Side-chain substitutions in a nanobody modelled against a Microscilla DUF6265 protein

The starting design was a nanobody that sat against its target, a DUF6265 domain-containing protein from Microscilla, mainly through its CDR3 loop. All structures and binding changes described here came from computational prediction rather than laboratory measurement. Residues are numbered sequentially along each chain, not by an antibody scheme.

Target sequence: MRWISQWLATGCLVFITLSFGYGQMLNKLPTDKFFNQIVGTWKLNNRPVLEQWTQATSGSFQARVLDLSKGDSTFTETIRVIKDKGQVCFVAKVLEQNDGKPIKFRLAKKRKKKVIFINEKHDFPQKIEYRLKNTQTLQVQISGVVRKKVRKITFVYQRIK

Starting nanobody sequence: QVQLVESGGGLVQAGGSLRLSCAASRRLRSNSAMAWFRQAPGKEREFVAKIGWRGGTPTYGDSVKGRFTISRDNAEYLVYLQMDSLKPEDTAVYYCAASPGGFGLSLEEFYFYWGQGTQVTVSS

Modelled complex:
């Protein structure tokens, strides 16, 4: 009886571990192919800024942004790509702003080499576009309407890892 | 539409202090950021400090960290830059700037509103 209970407990632990591991499969997103391609470290052209994309053990993709011109290499913006209420969302958190409250953008468009996220209620940006131009070049465009005029900022990154 | 006006610049001896103020002509949105940039003659404009309106920890450029302090007064639409232990290399025109939202806040491309600047001169 005790020997069988030990086997069952061990089996439950393996089940819990496998369920945790296979919970990654439940979190698989239609954007995963795109974000898998951009895993690595990206350097912004002509600026001391890095964007680092990683895949968490859960299988979800995340990033942090390092702005080395601020004199604090640990000061980061974080990005997570999650499923929320059936939608793929790009969740950005700037620790030094908005009480650390995240800003959520929902998936609007997905291609092999491009993803677009939107939040029409945000002041700026209202649209975030990632475009992988080739394996070494990532373009990020942010845009929105500011004072009735469309404003667009384009960042070009080169892979360094 | 939004106007930013800097004040408090002037001439000061090395080791001295100045406090710059930036007044906004109207209330900024709660998710806006305010920043100070500076430009010395013949040099590119340089990030100095930033602060958000709803909180968070201010950030500073390497050259001023530990000597300068940015703060705000939400009730008065004011942002301050306290400059201590001033050095001759701090001599520049100091600009106040505002962003409508909060990404990459040390990059001047995110700042859509700018003041005219105030001169700070630090003599030896």
């Amino acid at each position: 009886m005790r020997w069988i209970s030990q086997w069952l407990a061990t089996g439950c632990l393996v089940f819990i571990t496998l369920s945790f591991g296979y919970g990654q499969m439940l979190n698989k997103l239609p954007t995963d192919k795109f974000f898998n391609q951009i895993v690595g470290t990206w350097k912004l052209n002509n600026r001391p800024v890095l964007e680092q994309w990683t895949q968490a053990t859960s299988g979800s993709f995340q990033a942090r942004v390092l702005d080395l011109s601020k004199g604090d290499s640990t000061f980061t913006e974080t990005i997570r790509v999650i499923k929320d209420k059936g939608q793929v969302c790009f969740v950005a958190k700037v620790l030094e702003q908005n009480d650390g409250k995240p800003i959520k953008f929902r998936l609007a468009k997905k291609r092999k080499k491009k993803v677009i996220f939107i939040n029409e209620k945000h002041d700026f940006p209202q649209k975030i576009e990632y475009r992988l131009k080739n394996t070494q070049t990532l373009q990020v465009q942010i845009s929105g309407v500011v004072r009735k005029k469309v404003r667009k900022i384009t960042f070009v990154y080169q892979r360094i890892k | 539409q939004v106007q930013l006006v800097e004040s408090g610049g002037g001439l000061v001896q090395a080791g001295g202090s100045l406090r710059l103020s930036c007044a906004a002509s109207r209330r900024l949105r709660s998710n806006s950021a305010m920043a100070w940039f500076r430009q010395a003659p013949g040099k590119e404009r340089e990030f100095v400090a930033k602060i958000g309106w709803r909180g968070g920890t201010p950030t500073y450029g390497d050259s001023v960290k530990g000597r300068f302090t940015i703060s705000r007064d939400n009730a008065e639409y004011l942002v301050y830059l306290q400059m201590d232990s001033l050095k001759p290399e701090d001599t520049a025109v100091y600009y106040c700037a505002a962003s409508p939202g909060g990404f990459g806040l040390s990059l001047e491309e995110f700042y859509f509103y700018w003041g005219q600047g105030t001169q700070v001169t630090v003599s030896s």

In CDR3, Phe103, Phe110 and Phe112 lay on a largely hydrophobic target surface that included Phe124, Pro125, Ile142, Val146, Ile153 and Phe155. Leu107 and Glu109 of the same loop met the target's Arg47, while CDR1 and CDR2 added salt bridges to target aspartates. Each design was built on the best one so far, termed the baseline, and compared with it.

The substitution Arg54→Val in CDR2 was predicted to be neutral and was not kept. Arginine had formed a salt bridge with the target's Asp99. Valine rested against that residue instead, with backbone hydrogen bonding to target Asn98 and Asp99, suggesting that the charge pair was replaceable.

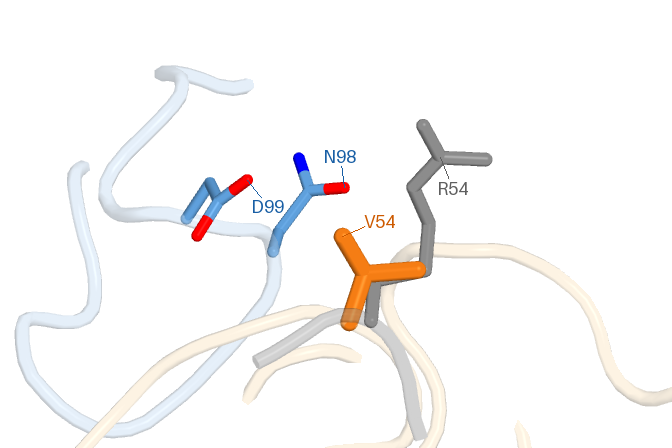
Arg54→Val beside target Asn98 and Asp99, with the old side chain gray, the new one orange and target residues blue. Only one of the repeated predictions is pictured each time, with dashes for its possible hydrogen bonds; the description keeps to bonds found in a majority of the models.

Ser32→Tyr in CDR1 was predicted to be tolerated, without improving on the baseline. Serine had no consistent contact with the target, and the much larger tyrosine only grazed target Asp123, apparently finding little surface to bury.

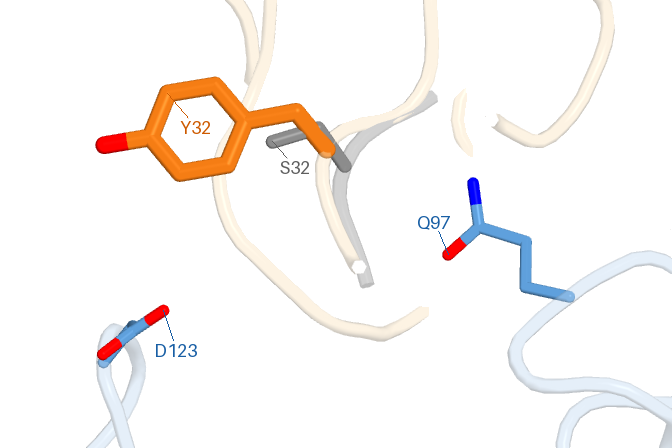
Ser32→Tyr with target Gln97 and Asp123.

Combining Gly55→Arg in CDR2 with Phe112→Leu in CDR3 gave a predicted loss. Gly55 had lain at the fringe of target residues 96 to 98, while Phe112 had packed against the target's Phe124, Val146, Arg151 and Ile153. The altered nanobody could not be placed reliably, so crowding by arginine could not be distinguished from loss of the aromatic ring.

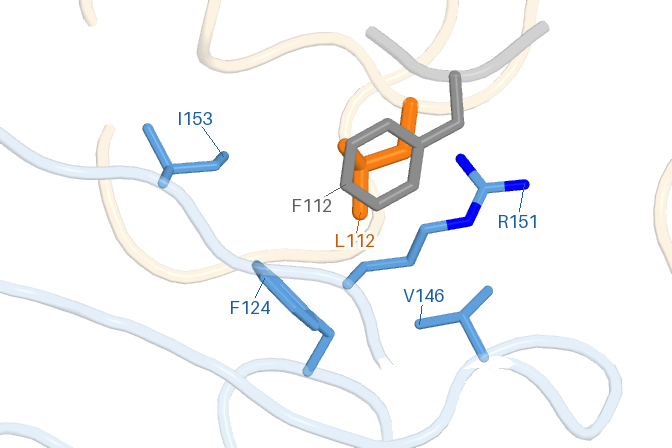
Phe112→Leu with target Phe124, Val146, Arg151 and Ile153.

Pro100→Gly in CDR3 left predicted binding essentially unchanged and was set aside. Proline's packing against target Phe124 dwindled to a light touch, but the nanobody's Gly102 gained a backbone hydrogen bond to that residue, which may have compensated.

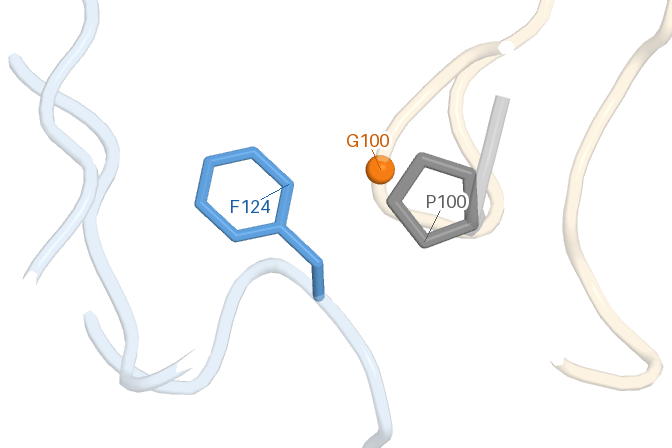
Pro100→Gly with target Phe124.

A design carrying Ser106→Asn and Tyr113→Ala, both in CDR3, was predicted to bind more weakly. Serine had hydrogen-bonded to the target's Asp67 and Ser69, and tyrosine had lain against target Arg147. No dependable binding pose emerged to show what replaced these contacts.

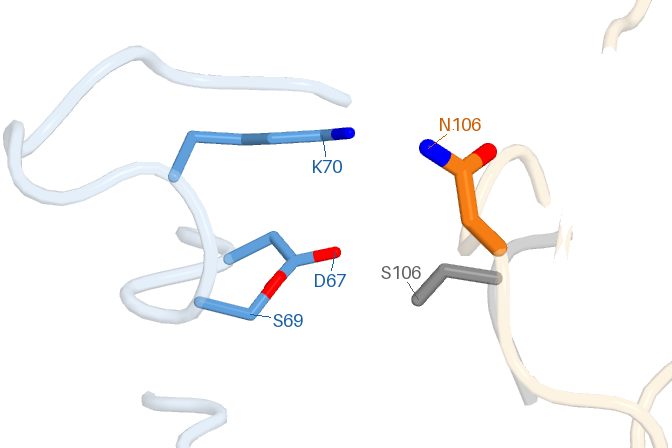
Ser106→Asn, one substitution of the pair, with target Asp67, Ser69 and Lys70.

Ser106→Asn on its own was predicted to be beneficial and became the baseline. Asparagine gave up the serine's hydrogen bonds and only brushed target Asp67 and Lys70. Elsewhere, however, the nanobody's Lys50, Phe103 and Leu105 gained packing against target Gln97, Phe124 and Val65, respectively, so the benefit may have come from a resettling of the loop. This result also implicated Tyr113→Ala in the preceding loss.

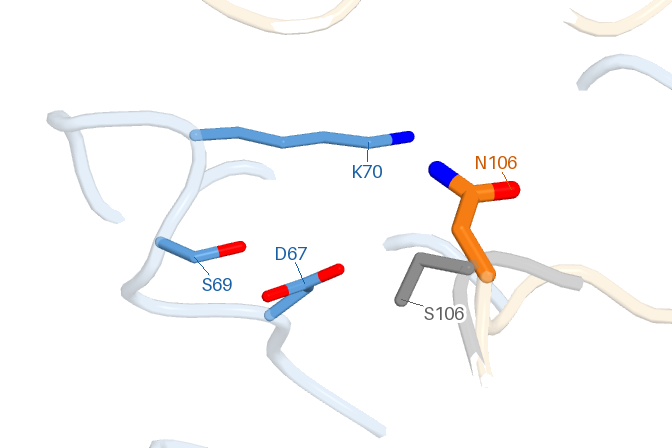
Ser106→Asn alone, with target Asp67, Ser69 and Lys70.

Gly52→Ser in CDR2 was predicted to be neutral, and the baseline stood. Glycine's marginal contact with target Gln97 disappeared, as did the packing of nanobody Lys50 on that residue. The serine hydroxyl found no steady partner.

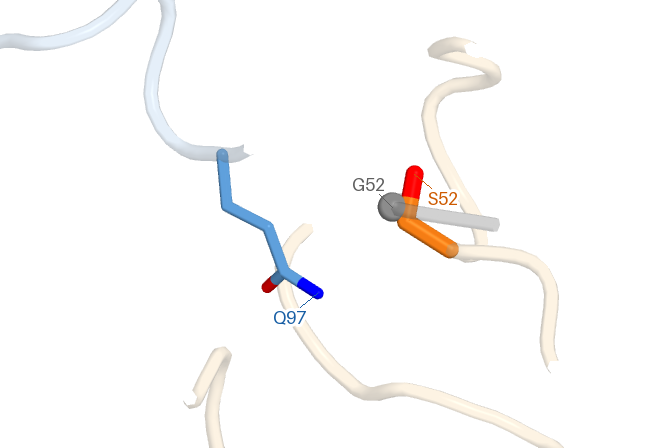
Gly52→Ser with target Gln97.

Leu107→Arg in CDR3 was predicted to be severely damaging. Leucine had packed against the target's Arg47, whereas the arginine variant had no reliable pose. A positive charge beside Arg47, close to hydrophobic strand residues, would plausibly be both repelled and poorly solvated.

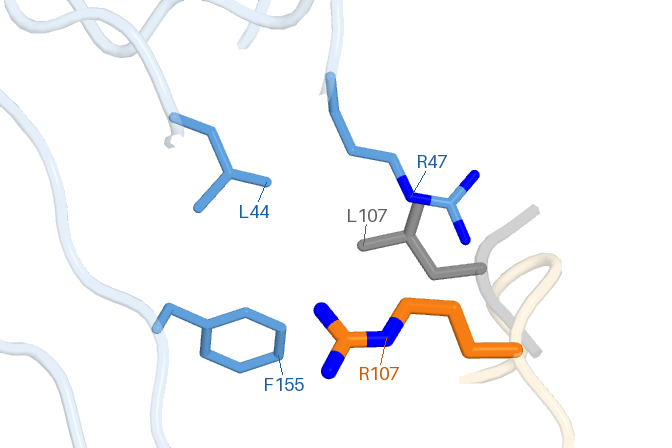
Leu107→Arg with target Leu44, Arg47 and Phe155.

The conservative substitution Arg54→Lys brought neither a predicted gain nor a loss and was not retained. In this baseline the CDR2 arginine only skimmed target Asn98, Asp99 and Lys101, and lysine stayed similarly peripheral. Nanobody Phe103 lost its packing on target Ile142 at no evident cost.

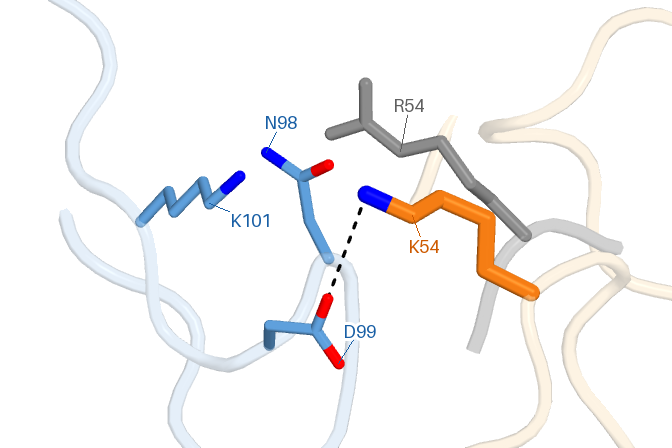
Arg54→Lys with target Asn98, Asp99 and Lys101.

With Gly102→Asn and Leu107→Phe together in CDR3, the nanobody was expected to be a stronger binder, and both were carried forward. Phenylalanine kept the leucine's contact with target Arg47 and also reached Leu44, Val49 and Phe155 on the target's strands. Asn102, like the glycine, made only glancing contacts near target Val94, while nanobody Lys50 came away from target Gln97. The broader hydrophobic packing seemed the likelier explanation, although neither substitution was tested alone.

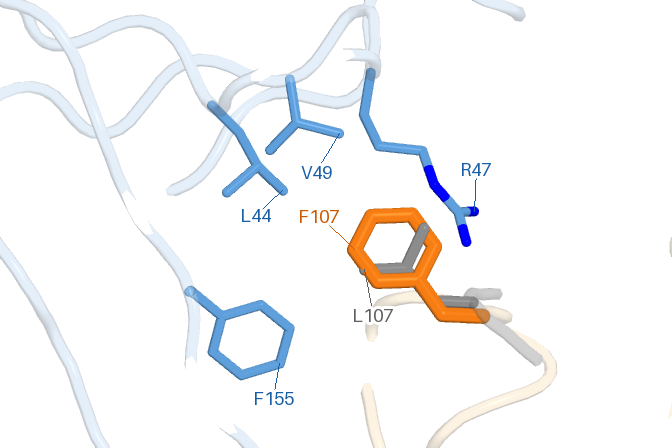
Leu107→Phe with target Leu44, Arg47, Val49 and Phe155.

The CDR3 pair Phe110→Met and Tyr113→Leu was predicted to be deleterious. Methionine retained the target's Ile153 and Phe155 but no longer packed on Ile142. Leucine kept only a faint contact with target Arg147, where tyrosine had also grazed Val146 and Arg151. Removing either ring could have left this surface less well covered.

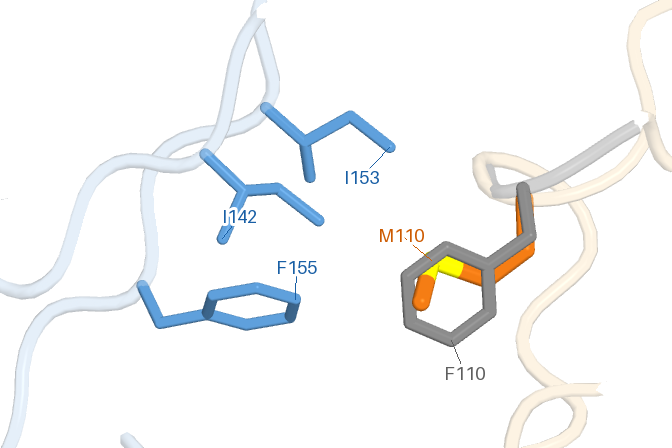
Phe110→Met with target Ile142, Ile153 and Phe155.

Thr57→Asn in CDR2 with Leu105→Tyr in CDR3 produced a large predicted loss. Position 57 remained marginal near target Glu96. Tyrosine preserved the leucine's packing on target Val49 and Val65, reached Phe155 and hydrogen-bonded to the target's Tyr157, but nanobody Phe107 lost its own contact with Phe155. The two rings may have competed for space, though the contacts did not account for so large an effect.

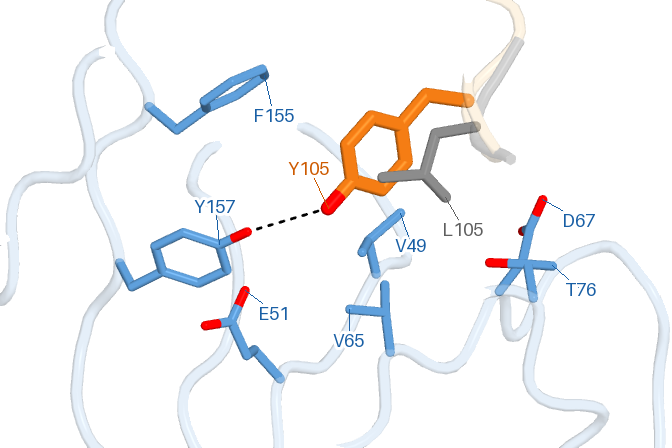
Leu105→Tyr with target Val49, Glu51, Val65, Asp67, Thr76, Phe155 and Tyr157.

The double CDR3 substitution Phe110→Leu and Phe112→Leu was expected to yield a weaker binder. Leu110 fell short of target Ile142, Leu112 no longer packed on target Phe124 or Val146, and nanobody Phe107 lost target Phe155. New contacts, from nanobody Asn31 to target His122 and from nanobody Tyr113 to target Val146, evidently did not compensate. Leucine, though hydrophobic, was probably too small at one or both positions.

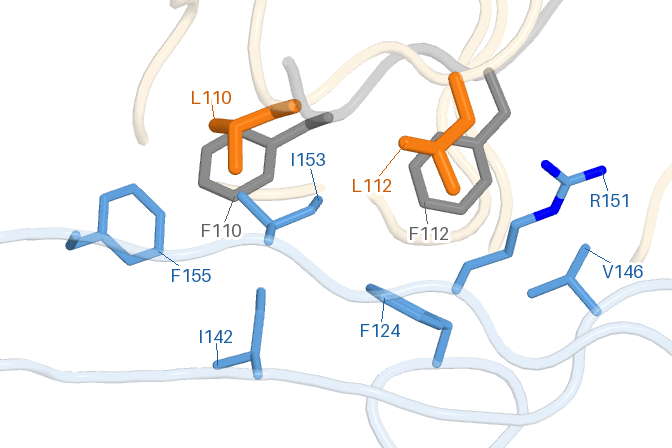
Phe110→Leu and Phe112→Leu with target Phe124, Ile142, Val146, Arg151, Ile153 and Phe155.

Lys50→Leu in CDR2 was predicted to be damaging. Lysine had no steady target contact in this baseline and leucine scarcely reached target Gln97, yet the whole pose shifted. Nanobody residues 102, 104 and 106 gained hydrogen bonds, and a like-charge approach between nanobody Arg26 and target Arg147 was relieved. However, the nanobody's Phe103 and Leu105 lost their packing on target Phe124 and Val49, respectively, which may have mattered more.

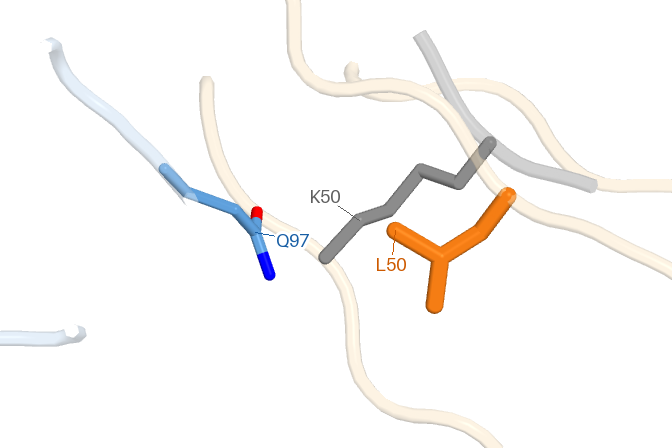
Lys50→Leu with target Gln97.

Ser30→Ala in CDR1 and Asn102→Arg in CDR3 were jointly predicted to be neutral and were not adopted. Alanine lost the serine's slight contact with target Asp123, while arginine formed a salt bridge with target Asp99. As at position 54, pairing with this loop aspartate appeared to offer little, perhaps because water competes for exposed charges.

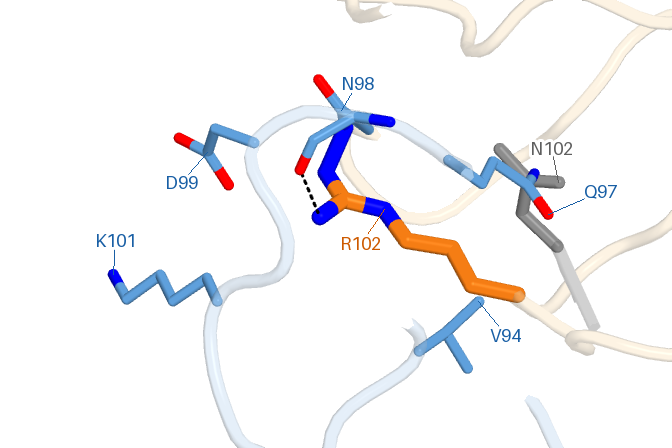
Asn102→Arg with target Val94, Gln97, Asn98, Asp99 and Lys101.

A design with Gly52→Asn and Gly55→Ser in CDR2 was predicted to bind more tightly and replaced the baseline. Neither glycine had been in steady contact with the target. Asn52 now hydrogen-bonded to target Glu96, and Ser55 lightly touched it. The amide may have reached a partner that the shorter Ser52 had missed, although replacing glycines could also have steadied the loop, and the two contributions were not separated.

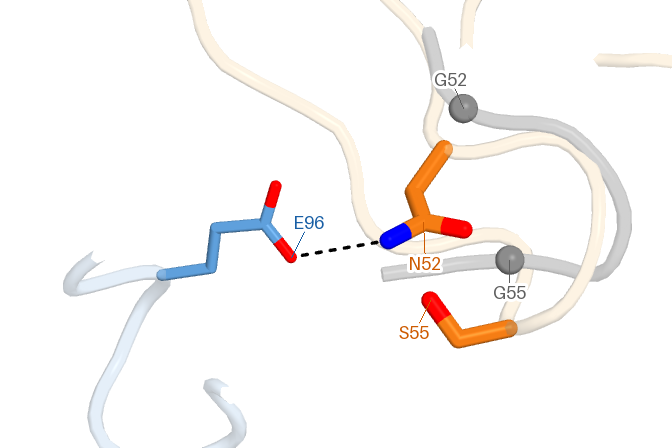
Gly52→Asn and Gly55→Ser with target Glu96.

Trp53→Thr in CDR2 with Tyr111→Phe in CDR3 led to a predicted loss. Neither position contacted the target consistently, before or after. Nanobody Thr57 gained a hydrogen bond to target Asp99, while nanobody Phe107 lost its packing on target Phe155. The effect was presumably indirect, possibly through altered support of the loops.

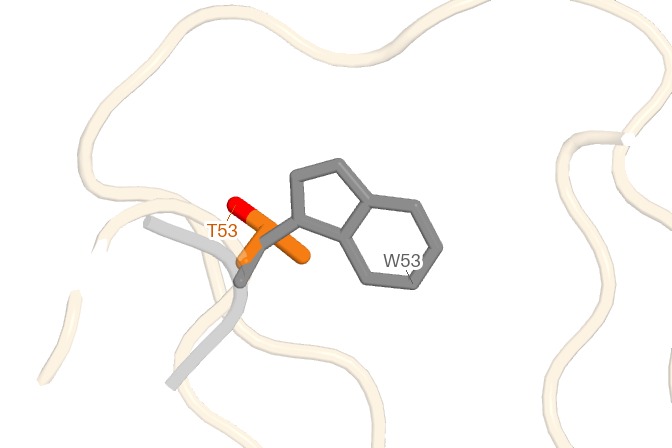
Trp53→Thr, with no target residue near enough to be drawn.

The best design overall therefore carried Gly52→Asn, Gly55→Ser, Gly102→Asn, Ser106→Asn and Leu107→Phe. It was predicted to bind far more tightly than the starting nanobody, and its interface was modelled with confidence.

Final nanobody sequence: QVQLVESGGGLVQAGGSLRLSCAASRRLRSNSAMAWFRQAPGKEREFVAKINWRSGTPTYGDSVKGRFTISRDNAEYLVYLQMDSLKPEDTAVYYCAASPGNFGLNFEEFYFYWGQGTQVTVSS

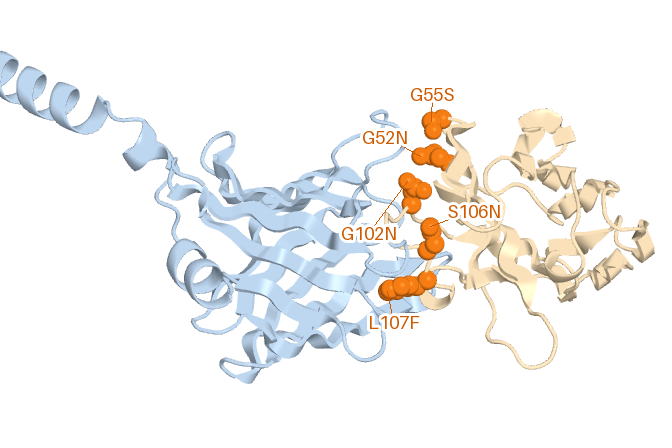
The final complex, with the target pale blue, the nanobody pale orange and side chains differing from the start as orange spheres.

Taken together, the predictions favored a hydrophobic CDR3 core with polar contacts at its edge. Phenylalanine suited position 107, against the target's Leu44, Arg47, Val49 and Phe155; position 110, against Ile142, Ile153 and Phe155; and position 112, against Phe124, Val146, Arg151 and Ile153. Nanobody Phe103, never varied, covered target Phe124, Pro125 and Ile142, and leucine fitted position 105 beside target Val49 and Val65. At the edge, asparagine was preferred to serine at position 106, nanobody Glu109 paired with target Arg47, and the nanobody's Lys50, Asn52 and Asn102 converged on target Glu96 through a salt bridge and hydrogen bonds.

The predictions argued against arginine at position 107 and leucine at position 50. Less certainly, because the substitutions came in pairs, they disfavored enlarging Leu105, removing the rings at positions 110, 112 and 113, and altering Trp53 and Tyr111 together. Additional polar contacts were no guarantee of improvement: salt bridges to target Asp99 brought no evident advantage, and several designs that gained hydrogen bonds while losing hydrophobic packing were predicted to bind more weakly.